The target is a bacterial carrier domain-containing protein: MEMTDASRKVLNIFESVTSNTGLTGEMKLKEIIQDSLSLMKIIVAIENEFNIFLDDIDFIALYNLDIQGFIHYAKIR

The starting binder is a nanobody: QVQLVESGGGVVQPGRSLRLSCAASGSTSSIIIMGWYRQAPGKQRELVASIGVSDGDTNYADSVKGRFTISRDNSKNTMYLQMNSLKPEDTAVYYCYAKVGHFRGGILTRITRYWGQGTQVTVSS

In silico complex, binder last:
Amino acid sequence: MEMTDASRKVLNIFESVTSNTGLTGEMKLKEIIQDSLSLMKIIVAIENEFNIFLDDIDFIALYNLDIQGFIHYAKIR
Amino acid sequence: QVQLVESGGGVVQPGRSLRLSCAASGSTSSIIIMGWYRQAPGKQRELVASIGVSDGDTNYADSVKGRFTISRDNSKNTMYLQMNSLKPEDTAVYYCYAKVGHFRGGILTRITRYWGQGTQVTVSS
């Protein structure tokens, strides 16, 4: 995954909410997110950080993405 | 369905305070997040603050940190935004919103967002 300021911010959010370190864009969401509360916190943090709304998300499909795929899905720059 | 009604807007001088309220009604038991956004004429909307219903976790835009405080009264399904040290750049229509979680088998499958009608806040010298 190309490391932009946006990508770094997203990784930091995932690491903070999931209590992980050293996450990469190739790691799958289903492997690092244990429950719906953690997913909700990530969504809210992403929305706040980038001033965007992530509504009507198919969370079943989202769990099958890696972090890089999530960044693309959310259209984060 | 969730209905949201904002109140507490008005015209104030810089440095003064206002407290906004957002009353939620309808299918409120499924609300997982409540928050505020604002929009000034000709500008992109800005997320201001949010609060998690179950954990009380708060988030603030950098432009309002230290000046605004979001809170919620669980017994009344009412959310508040305390706005201190108001500045002219805080002038906007303030909308409350609620995120409703949809669960299947205990798993969050979708989020739907509801919006209020907005309340005008004007900060002018």

Residues are numbered sequentially along each chain, not by an antibody scheme. All structures and outcomes here come from computational prediction, and none has been measured in an assay.

The site on the target combines a helical face, including S36, M40, K41, V44 and E47, with a loop from N51 to D58 and the following F59 and I60. The nanobody's CDR1 lies against target M40 and V44, its framework covers F53, and CDR3 reaches the loop's acidic residues and F59. Each variant makes one replacement in the parent sequence, the best design up to that point.

## Variant 1: I111F

I111F, in CDR3, gives a better predicted binder. The isoleucine touches target F59 and shares a backbone hydrogen bond with D56. Phenylalanine loses that bond but reaches I43 as well as F59, while binder L108 gains target M40. The larger ring probably fills this hydrophobic patch more fully. F111 enters the parent sequence.

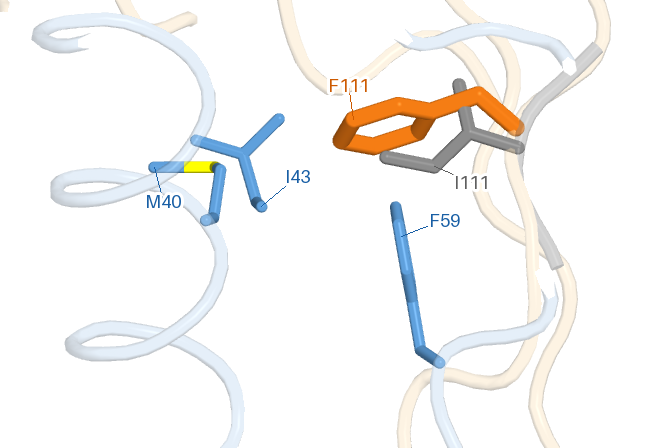
I111F near target M40, I43 and F59, with the old side chain in gray, the new in orange and the target in blue. In every panel, a dashed line is a polar contact in that particular model; a bond that most other predictions lack is treated as absent in the text.

## Variant 2: I32L

In CDR1, I32L is predicted to be neutral. Both isomers rest against target M40, which suggests that the branching of the side chain matters little here. The parent sequence keeps I32.

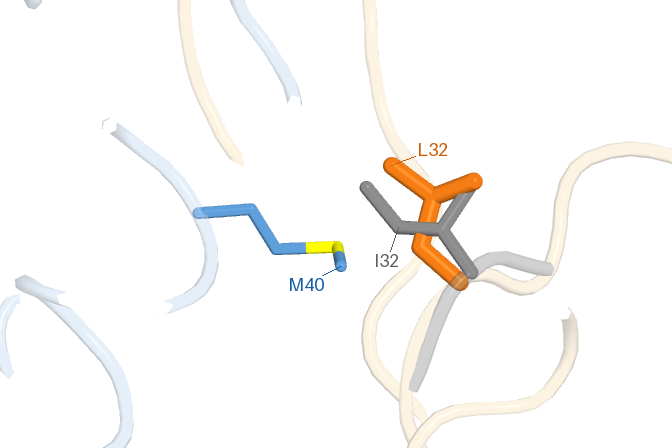
I32L beside target M40.

## Variant 3: L108V

L108V, in CDR3, underperforms badly in silico. Leucine spans target L39, M40 and F59. Valine keeps the backbone hydrogen bond to S36 but touches only that residue, apparently too short to reach the hydrophobic group. Some framework contacts also go, and L108 stays.

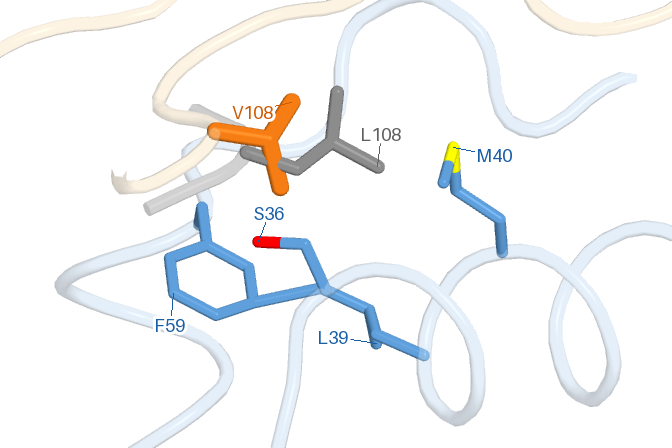
L108V with target S36, L39, M40 and F59.

## Variant 4: R113K

The CDR3 replacement R113K is predicted to be strongly deleterious. Arginine lies against target F53 and forms a salt bridge with target D55. Lysine preserves the bridge but loses F53, and framework contacts with target E47 and N51 fall away. Positive charge alone seems insufficient, so R113 remains.

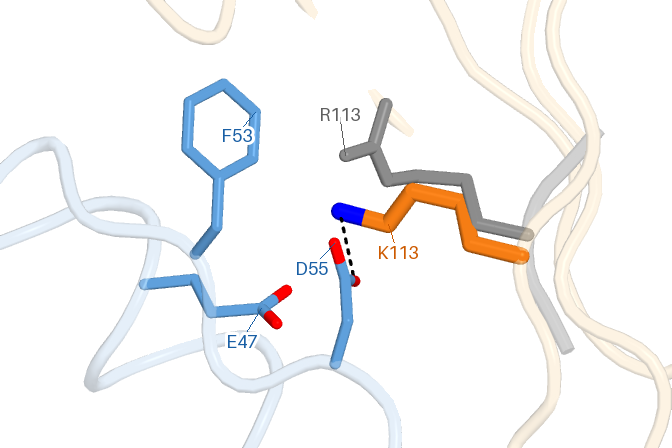
R113K with target E47, F53 and D55.

## Variant 5: L108P

L108P makes a much poorer predicted binder and is dropped. Proline touches target S36 and L39 but gives up M40, F59 and the backbone hydrogen bond to S36. Valine kept that bond and also fared badly, so the likelier common cause is the loss of leucine's hydrophobic reach.

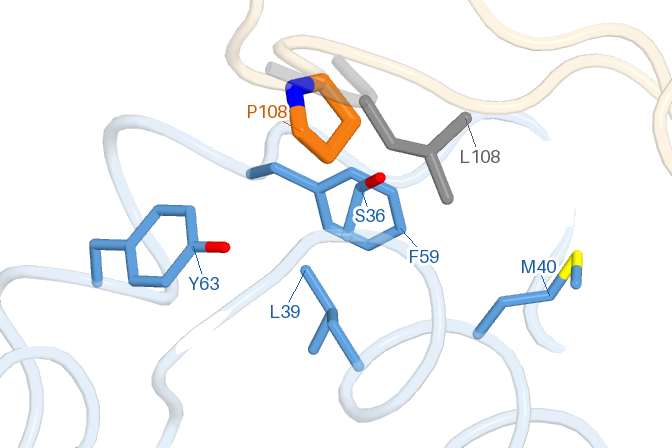
L108P among target S36, L39, M40, F59 and Y63.

## Variant 6: G106A

G106A, in CDR3, performs on a par with the parent sequence in silico. Glycine only grazes target S36, whereas alanine makes a backbone hydrogen bond to it. The added bond brings no evident gain, and G106 is retained.

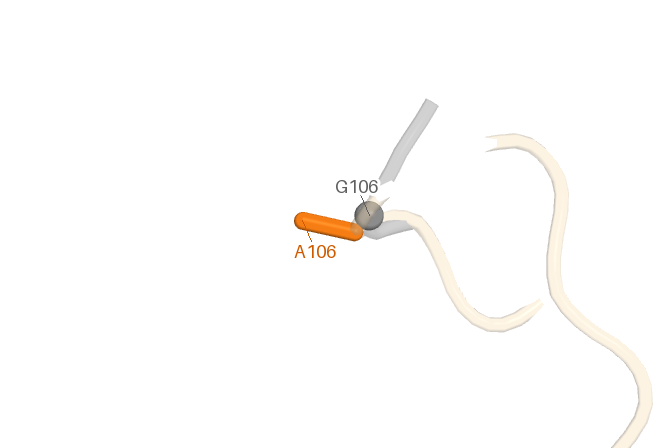
G106A, with no target residue close enough to draw.

## Variant 7: R113G

R113G underperforms in silico and is set aside. Arginine's contact with target F53 and its salt bridge to target D55 give way to a backbone hydrogen bond with that aspartate. Both replacements here lose F53, hinting that arginine's flat guanidinium group matters. The contacts do not explain why glycine costs less than lysine.

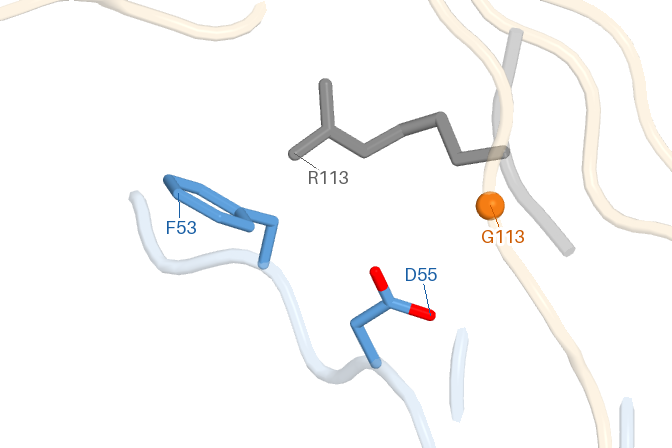
R113G beside target F53 and D55.

## Variant 8: R110V

R110V, also in CDR3, is a far poorer predicted binder. In this parent sequence arginine merely brushes target I57 and F59, and valine does the same. Framework L47 loses a contact with target N51, but little in the contacts accounts for so large a drop. R110 stays.

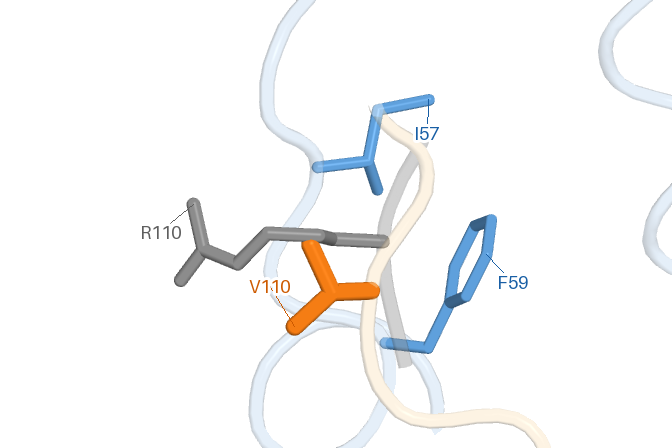
R110V near target I57 and F59.

## Variant 9: K99W

At the start of CDR3, K99W outperforms the parent sequence in silico. Lysine touches target F53 and forms salt bridges with target E47 and D55. Tryptophan instead lies against target M40, I43, L54, D55 and I57. The nanobody settles into a different position, gaining CDR1 contacts with the helix and losing framework hydrogen bonds to target N51. Burying a broad ring appears to be worth more than the two salt bridges. W99 is carried forward.

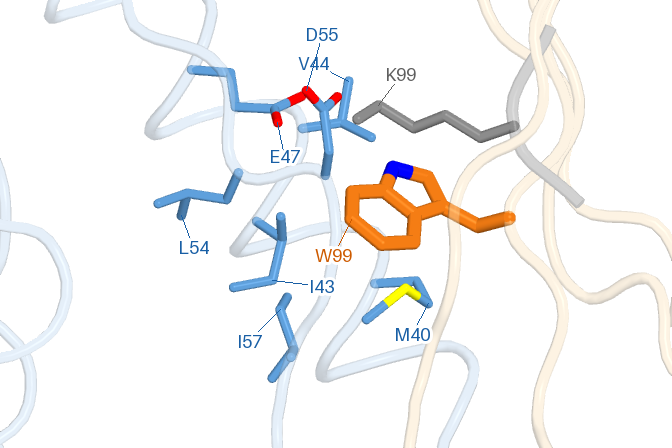
K99W among target M40, I43, V44, E47, L54, D55 and I57.

## Variant 10: G52V

G52V, in CDR2, is predicted to be beneficial. Glycine hardly reaches target L37, while valine leans on K41, plausibly along the nonpolar stem of that lysine. The framework's hydrogen bonds to target N51 return as CDR1 gives up its recent gains, so the benefit may partly reflect how the whole nanobody sits. V52 joins the parent sequence.

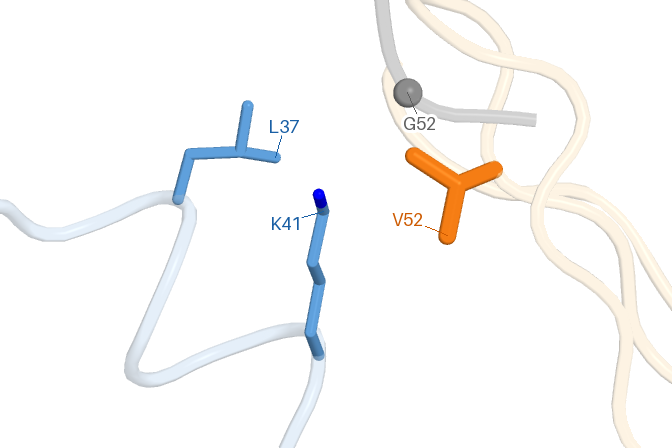
G52V with target L37 and K41.

## Variant 11: H102R

The CDR3 replacement H102R yields a poorer predicted binder. Neither side chain makes a consistent contact with the target. Elsewhere, binder L108 loses its hydrogen bond to target S36 and binder T112 leaves target D56, although other contacts form. An indirect effect on the shape of CDR3 is possible. H102 is kept.

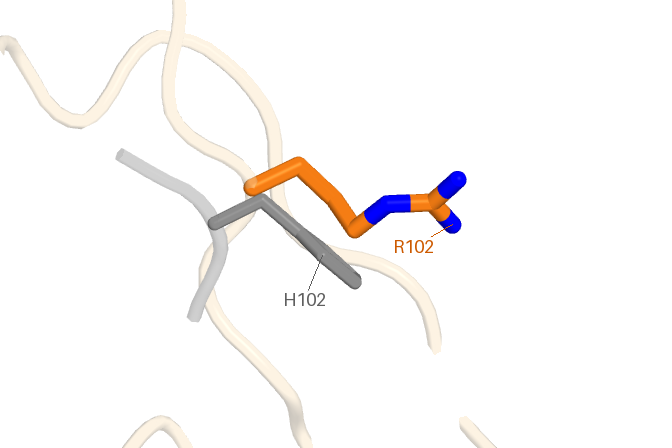
H102R, with no target residue near enough to show.

## Variant 12: I33Y

In silico, the CDR1 replacement I33Y underperforms by a wide margin. Tyrosine touches target M40 and V44, just as isoleucine does, but framework R45 and L47 lose their hydrogen bonds to target N51. The bulkier ring may disturb the fit of the neighboring framework. I33 remains.

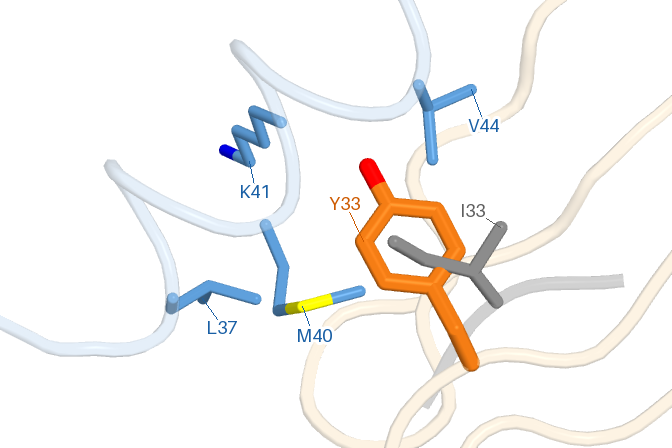
I33Y with target L37, M40, K41 and V44.

## Variant 13: V52W

For V52W, the predicted effect is neutral. Tryptophan adds target M40 to valine's contact with K41. However, binder I33 loses target M40 and V44, and binder D55 loses its salt bridge to target K41. Gains and losses seem to cancel, and the parent sequence keeps V52.

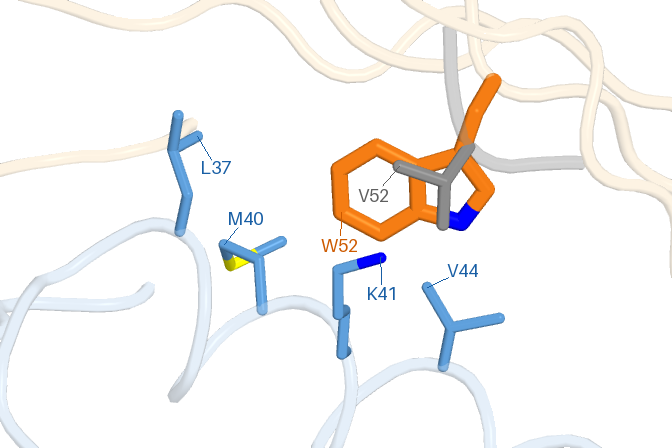
V52W beside target L37, M40, K41 and V44.

## Variant 14: I33D

I33D is predicted to be highly deleterious and is discarded. Aspartate retains isoleucine's contact with target M40 but loses V44, and the nanobody moves, breaking the same framework bonds to target N51. A charge is probably unwelcome on this nonpolar surface. Together with tyrosine, it suggests that the position favors a compact aliphatic side chain.

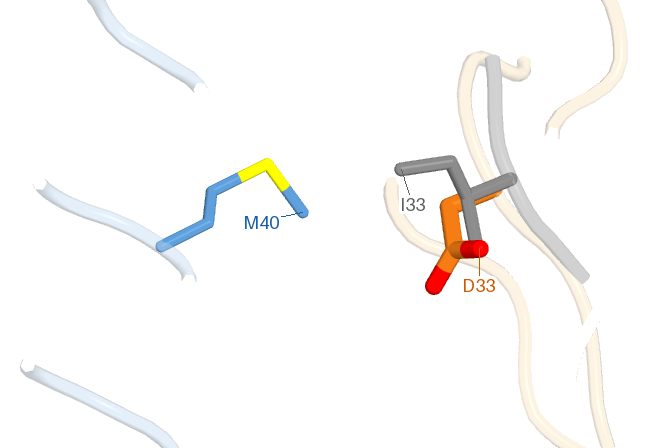
I33D near target M40, with the old binder superimposed on the new pose.

## Variant 15: R110Y

With R110Y, the nanobody is a better predicted binder. Arginine only skims target I57, whereas tyrosine lies along D56, I57 and D58 and hydrogen bonds to D56. A long, flat side chain with a polar tip seems to suit this loop, offering reach that valine lacked in an earlier parent sequence. Y110 is adopted.

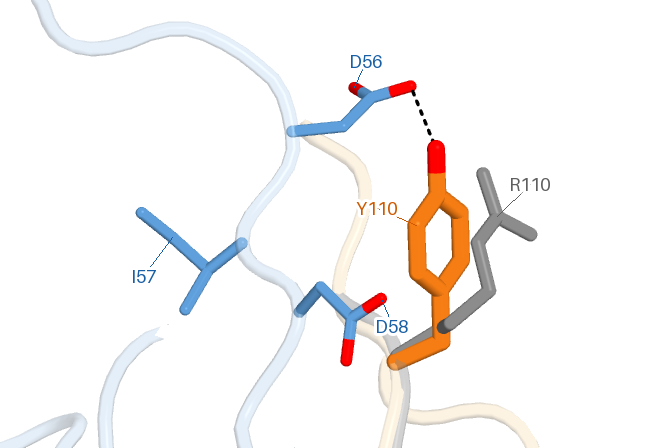
R110Y alongside target D56, I57 and D58.

## Variant 16: F111K

F111K underperforms severely in silico. By now phenylalanine touches target S36, M40 and I57 and shares a backbone hydrogen bond with I57. Lysine trades these for salt bridges to target E47 and D55, a hydrogen bond to the L54 backbone and contact with F59. Binder L108 and Y110 also lose hydrogen bonds. As at position 99, salt bridges appear a poor substitute for a buried ring, and F111 stays.

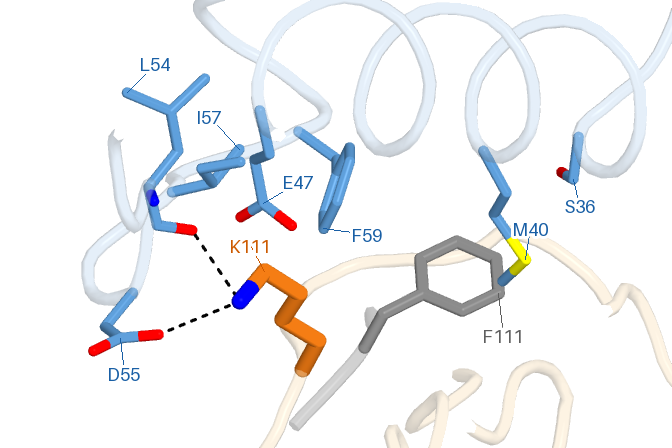
F111K among target S36, M40, E47, L54, D55, I57 and F59.

## What the predictions favor

The best design is variant 15, which carries G52V, K99W, R110Y and I111F. It is a far better predicted binder than the starting nanobody, and its interface is modelled with confidence.

Its sequence is: QVQLVESGGGVVQPGRSLRLSCAASGSTSSIIIMGWYRQAPGKQRELVASIVVSDGDTNYADSVKGRFTISRDNSKNTMYLQMNSLKPEDTAVYYCYAWVGHFRGGILTYFTRYWGQGTQVTVSS

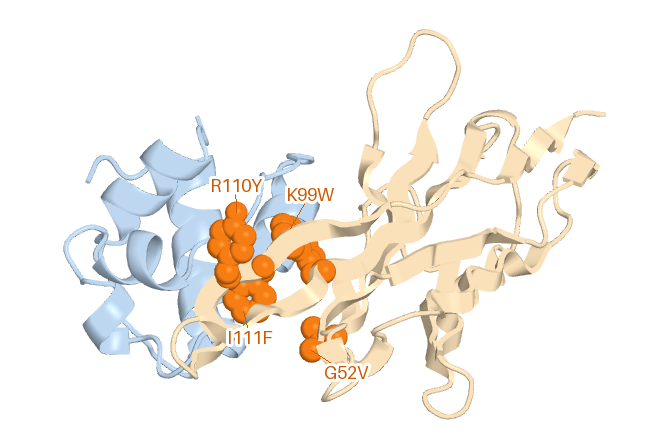
The final complex, with the target in pale blue, the binder in pale orange and the side chains that differ from the start as orange spheres.

The predictions favor aromatic rings at binder positions 99 and 111, covering target M40 and I57, and a tyrosine at 110 along target D56 to D58. Against the helix they favor compact aliphatic side chains: I33 over target M40 and V44, and V52 against K41, where tryptophan adds no net gain.

Leucine is preferred at 108 and arginine at 113, although both were tested only in an earlier arrangement. In the final model, binder L108 holds target S36 through its backbone, and binder R113 pairs with target E47 and the L54 backbone. The framework completes the interface, enclosing target F53 with Y37, R45, L47 and W115 and hydrogen bonding to target N48 and N51.

The choices to avoid in the binder are lysine at 99 or 111, tyrosine or aspartate at 33, valine or proline at 108, valine at 110, lysine or glycine at 113, and arginine at 102. Despite the target's acidic loop, the predictions favor well-fitted cover of its hydrophobic center over additional salt bridges.